The target is an AlpA family transcriptional regulator from Roseobacteraceae, possibly a single domain of it. The site combines a loop, rich in charged residues and proline, with neighbouring helices, and the binder is a 116-residue nanobody. All structures and binding outcomes here are computed predictions, and none comes from an assay.

Target sequence: MPDVPKLISVKETANLLSVSRATLYRIQKRDPRFPEPLHLSPGCVRWRADQISAYIKVLTPAEKCTEAD

Starting nanobody: QVQLQESGGGLVQAGGSLRLSCVASGRTSDLRAMVWFRQAPGKERKFVAAINSRSTRYAESVKGRFTISRDNAKNTVHLQMNSLKPEDTAVYYCHSLSRYSPDQYWGKGTQVTVSS

Predicted complex (target, then binder):
Amino acid sequence: MPDVPKLISVKETANLLSVSRATLYRIQKRDPRFPEPLHLSPGCVRWRADQISAYIKVLTPAEKCTEAD
Amino acid sequence: QVQLQESGGGLVQAGGSLRLSCVASGRTSDLRAMVWFRQAPGKERKFVAAINSRSTRYAESVKGRFTISRDNAKNTVHLQMNSLKPEDTAVYYCHSLSRYSPDQYWGKGTQVTVSS
């Protein structure tokens, strides 16, 4: 059976990227490649974990704006 | 399924310009962001530019010289490359990200060669 995609919170997304919440919001605003969030309800924002993983896979070592600075 | 096809590559002298195009076909409504990468022989693939419905981003090495733009009616993304340098020599790849899944799409690449 296909796996059901996991939805992760802002905190979980920041942790997965090893960045602060402030850095996560900056990445979201500045990088067109960053996955669009899901708005399940007002104030309830999630991301698909598999899309975050795919985003990480396309980052290159030469990118100075990575969350790992 | 989405297919991406690049065009517009070629040989140009330093200081010259080229305009790359990437045409998307298939289920193009699934596409969220369009991206250009480049890869020189023996080197790692490098990010060049990205565009989505709201914003653009450029690698520092190309800011002010390259412009990414989008023609939604033709499902085409362009990379206008001005003030080209020999360091810009590479195969340029079109890349796209799905809106609804982790799927990613890559073109076959187009060669850009900048002679001194």

Numbering runs sequentially along each chain, with no antibody scheme. At the start, CDR1 and CDR2 meet the target loop from D31 to E36, CDR3 lies along target R48, D50, Q51 and A54, and the framework reaches target R33, P61 and E63. Every swap is in the nanobody, and each variant is compared with the template, the best design so far.

The first variant is A33V/P102A. In CDR1, A33 only grazes target P32 and R33, while P102 in CDR3 rests on target D50. Predicted affinity increases, and this becomes the template. V33 now packs against both loop residues and A102 keeps the D50 contact, though binder S98 loses a hydrogen bond to target Q51. Valine may fill space that alanine left empty, but neither swap is tested alone.

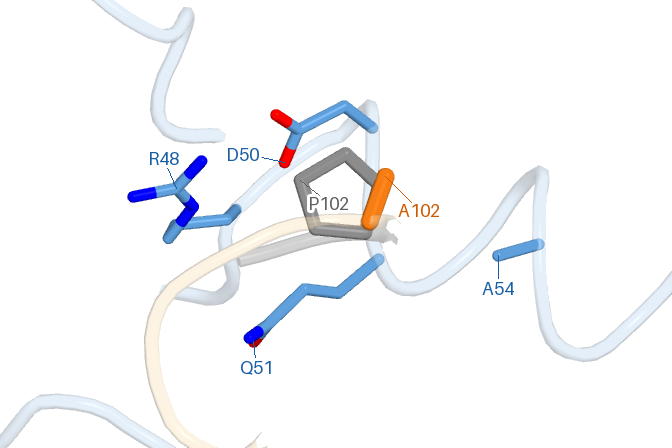
P102A beside target R48, D50, Q51 and A54, with the old side chain gray, the new one orange and the target's residues blue. Throughout, dashed lines are the polar contacts of just the one model drawn; only those that persist from model to model count as bonds in the text.

In R32N/H95F, the CDR1 arginine being replaced hydrogen-bonds to the backbone of target P32, R33 and F34, and H95 in CDR3 brushes target V58. The pair is predicted to impair binding. F95 packs on target V58 and L59, but N32 touches only target E36, and binder V35 and L97 lose target R33. Asparagine is probably too short to reach the loop backbone.

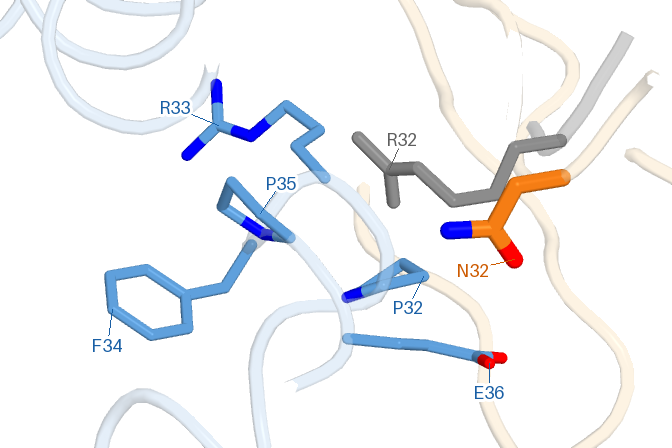
R32N with target P32 through E36.

Next comes R57S/S101D/A102V. R57 in CDR2 covers target P32 and forms a salt bridge with target D31, the S101 backbone bonds to target Q51, and A102 touches target D50. Predicted affinity decreases sharply, and no reliable complex emerges. Serine may leave the loop uncovered, or aspartate may be repelled by target D50.

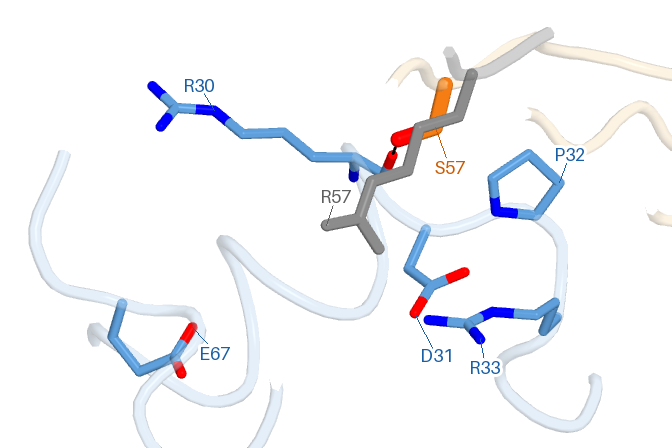
R57S near target D31, P32 and R33.

S55I/R57M changes two CDR2 residues. S55 hardly reaches target P32, and R57, besides pairing with target D31, sits near the like-charged target R33. These swaps are predicted to improve binding and join the template. I55 packs on target R30 and P32, and M57 on target D31 and P32. Nonpolar cover for the proline, with less charge repulsion, plausibly outweighs the lost salt bridge.

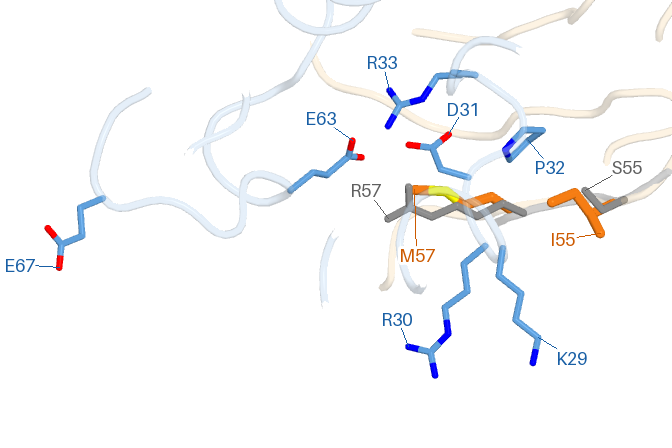
S55I and R57M against target R30 through R33.

R32Y/N52M replaces two residues that hydrogen-bond to the target's backbone, R32 at R33 and F34, and N52 of CDR2 at P32. A large decrease in predicted affinity follows, with no dependable pose. Methionine cannot supply asparagine's side-chain bond, though either swap could be responsible.

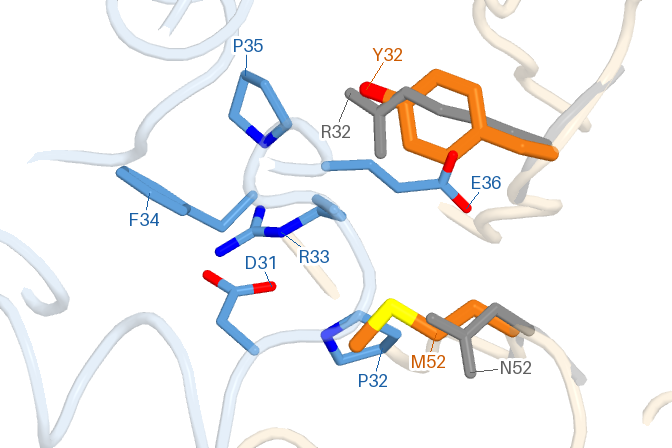
R32Y/N52M laid onto the template's pose near target D31 through E36.

R32Y/L97A/S101N alters the same arginine along with two CDR3 residues: L97, which packs on target R33, and S101, whose backbone bonds to target Q51. Predicted affinity increases, and all three swaps are carried forward. Y32 bonds to the backbone of target R33 and lies along R33 through E36. N101 keeps the Q51 bond, binder S98 regains its own, and A97 makes no lasting contact. Since tyrosine is tolerated here, N52M is the likelier cause of the previous loss.

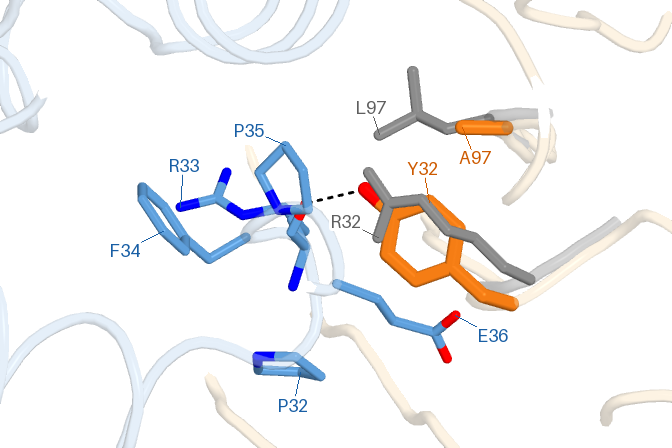
R32Y and L97A with target P32 through E36.

In I51V/N52I, the CDR2 isoleucine just skims target P32, while N52 packs on it and bonds to its backbone. The variant is predicted to impair binding severely and has no convincing pose. A branched, nonpolar residue at 52 may fit poorly against the loop backbone.

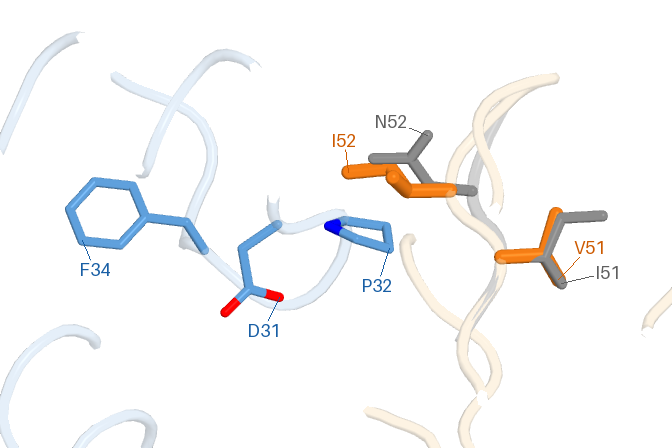
I51V/N52I laid onto the template's pose beside target D31, P32 and F34.

I55M/M57W/R99A involves the two residues covering target D31 and P32, plus R99 in CDR3, which now forms a salt bridge with target E36. Predicted affinity decreases steeply, and the complex cannot be placed with confidence. Tryptophan's bulk and the removal of the salt bridge are both plausible causes.

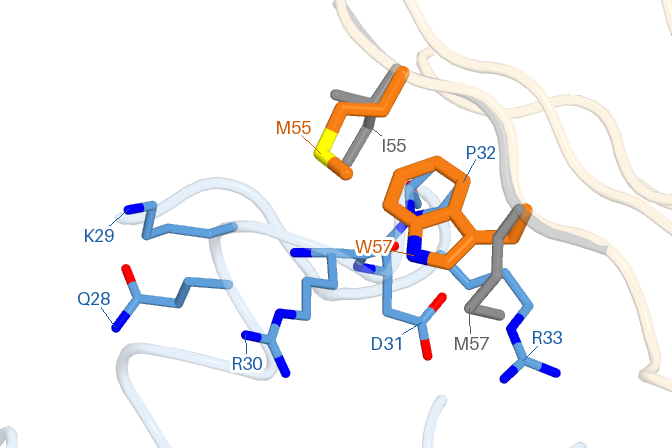
I55M and M57W laid onto the template's pose along target Q28 through R33.

V33L/T56S is chemically conservative. V33 packs on target P32 and R33, and T56 in CDR2 lightly touches target R30 and P32. The pair is predicted to impair binding greatly. L33 keeps both contacts, but binder Y32 stops packing on target R33 and F34. Leucine may displace its neighbour, although the contacts hardly explain so large an effect.

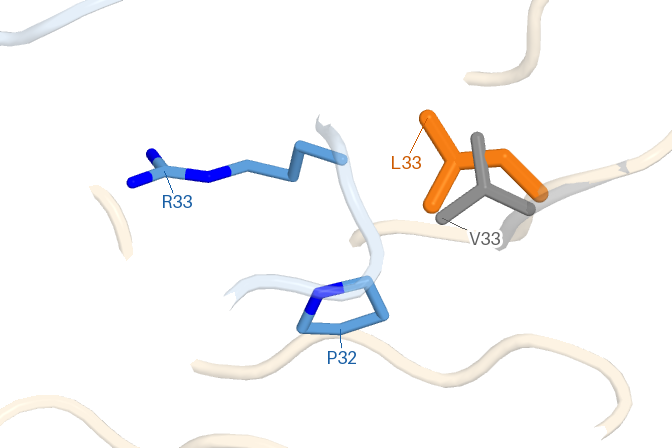
V33L against target P32 and R33.

With V35E/Q104V, the valine of CDR1 touches target R33, and the glutamine of CDR3 bonds to the backbone of target A54. Predicted affinity decreases substantially. E35 packs on target R33 without forming a salt bridge, and V104 has no stable contact. The likely costs are a partly buried, unpaired charge and a lost hydrogen bond.

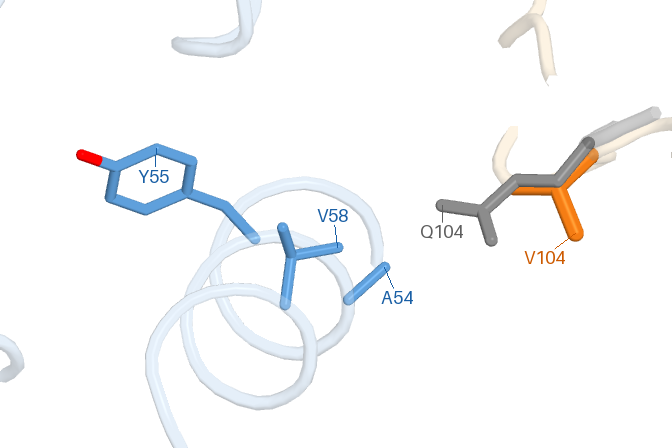
Q104V near target A54, Y55 and V58.

M57R/A102Y/Q104M changes the residues on target D31 and P32, on D50, and on A54, respectively. It is predicted to impair binding heavily. R57 restores both the D31 salt bridge and the like-charge approach to target R33. Y102 shifts to target Q51, M104 packs on target A54 and V58 without a hydrogen bond, and binder Y32 loses much of its packing. The added bulk may unsettle the whole fit.

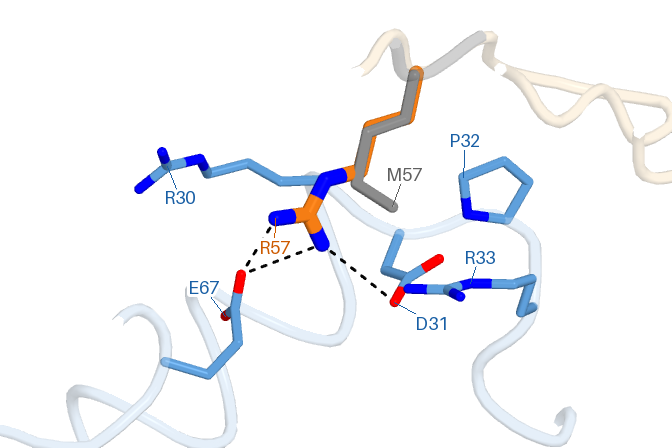
M57R with target R30 through R33.

In A50W/I55K, the CDR2 alanine sits against target P32 and R33, and I55 covers target R30 through P32. Here predicted affinity decreases sharply, leaving no trustworthy pose. Tryptophan probably lacks room, and lysine would bring positive charge toward target R30.

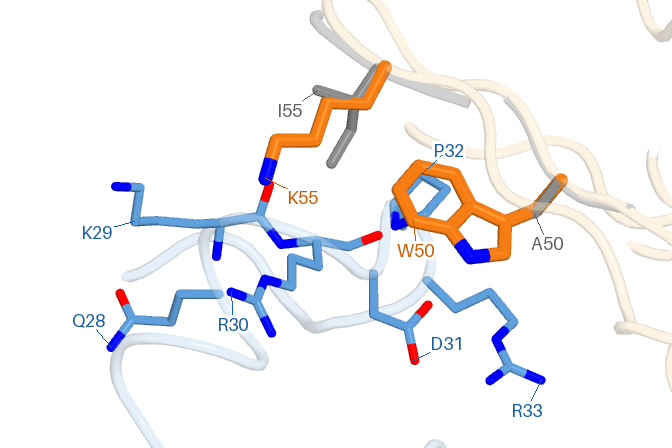
A50W/I55K laid onto the template's pose along target Q28 through R33.

N52Y/S98D/A102T replaces residues that contact target P32, Q51 and D50, in that order. The model finds a large decrease in predicted affinity and no settled complex. Tyrosine could crowd the proline, while aspartate adds negative charge to a CDR3 lying near target D50.

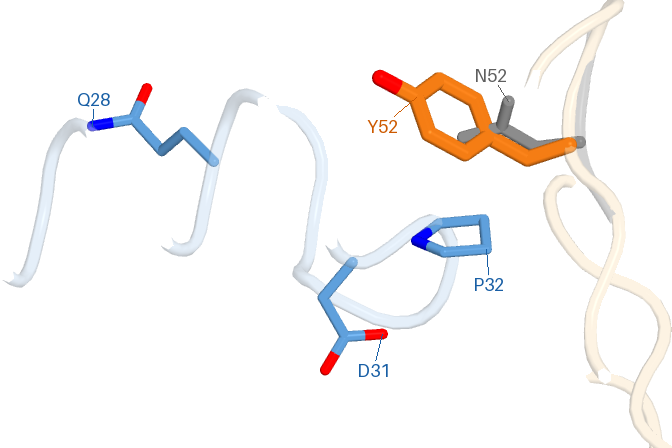
N52Y laid onto the template's pose near target Q28, D31 and P32.

V35W/A50L acts on two small residues that both touch target R33. It is predicted to impair binding severely, and the pose is uncertain. Enlarging both probably takes up the space that the target's arginine occupies.

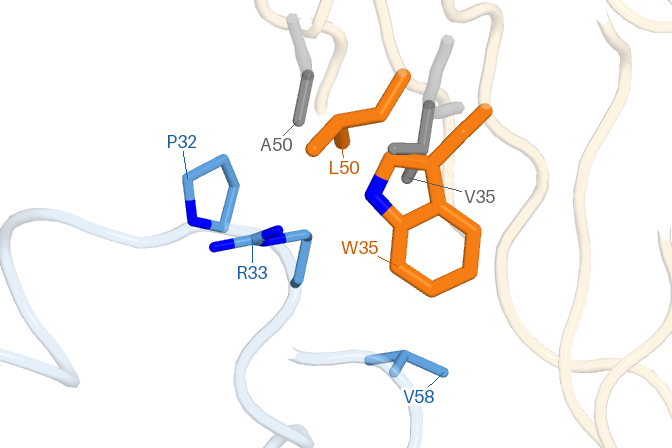
V35W and A50L with target P32, R33 and V58.

In V33W/N52Y/Y100W, V33 and N52 both contact target P32, and the backbone of Y100 in CDR3 bonds to target R48. Predicted affinity decreases drastically, with no credible pose. Two large rings beside the same proline may simply not fit.

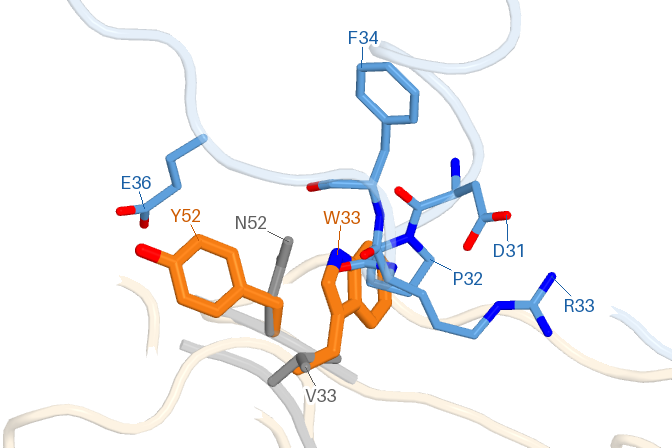
V33W and N52Y laid onto the template's pose around target D31 through F34.

N52I/S98I exchanges the polar residues that bond to target P32 and Q51. This is predicted to impair binding strongly, and no reliable arrangement is found. Every variant replacing N52 has fared badly, which suggests a need for a compact polar residue, though each carries other swaps too.

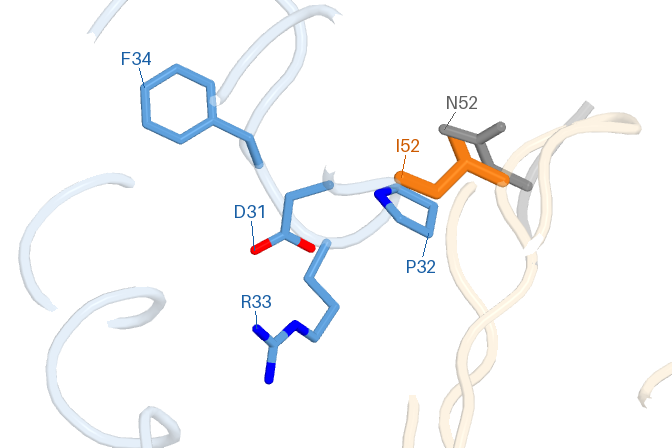
N52I laid onto the template's pose beside target D31 through F34.

Y32R/N101S restores two starting residues, replacing the tyrosine along target R33 through E36 and the asparagine whose backbone bonds to target Q51. Predicted affinity is essentially unchanged, so the template stays. R32 bonds to the backbone of target R33 and F34, and S101 keeps the Q51 bond. Binder N52 and S98 lose their hydrogen bonds, so those bonds alone seem not to be decisive. Only L97A remains from the earlier three-swap gain, making it the likely source, though its contacts do not show why.

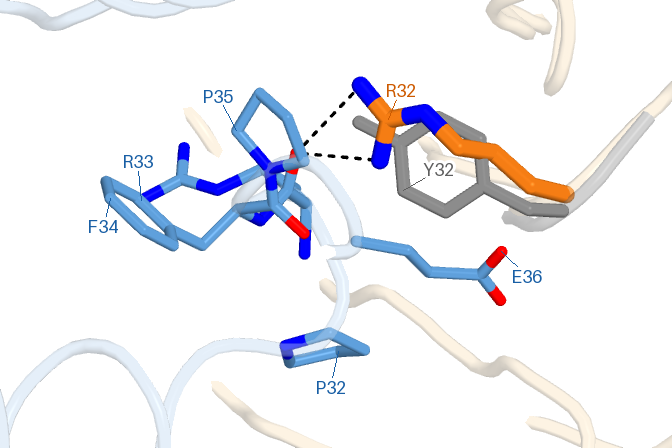
Y32R with target P32 through E36.

The best design overall carries R32Y/A33V/S55I/R57M/L97A/S101N/P102A. Its predicted affinity is far higher than that of the starting nanobody, and its interface is modelled with confidence.

Final sequence: QVQLQESGGGLVQAGGSLRLSCVASGRTSDLYVMVWFRQAPGKERKFVAAINSRITMYAESVKGRFTISRDNAKNTVHLQMNSLKPEDTAVYYCHSASRYNADQYWGKGTQVTVSS

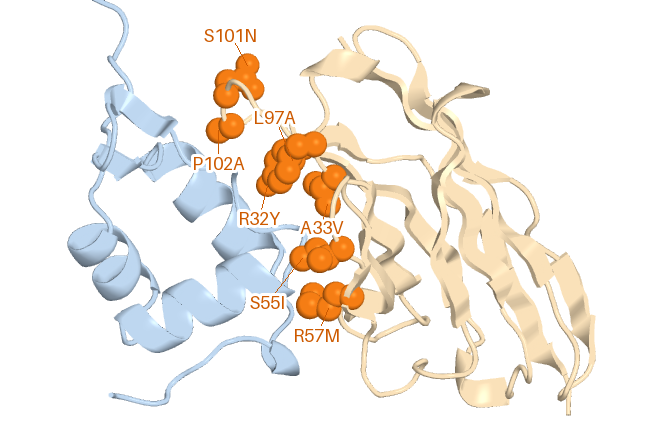
The final complex, with the target pale blue, the nanobody pale orange and side chains that differ from the start as orange spheres.

The predictions favor a close fit around target P32 and R33. That means small nonpolar residues at nanobody positions 33, 35 and 50, asparagine at 52, and medium hydrophobic residues such as isoleucine and methionine at 55 and 57. Position 32 suits a long side chain that can hydrogen-bond to the loop backbone, either tyrosine or arginine. In CDR3 they favor alanine at 97 and 102, and retaining R99 opposite target E36, Q104 at target A54, and the backbone bonds from positions 98 to 101 to target R48 and Q51.

The changes to avoid are extra bulk at 33, 35, 50 or 52, nonpolar replacements at 52 or 104, positive charge at 55 or 57, and acidic residues at 35, 98 or 101. Because the swaps come in groups, these preferences are inferred from combinations and remain uncertain for any single position.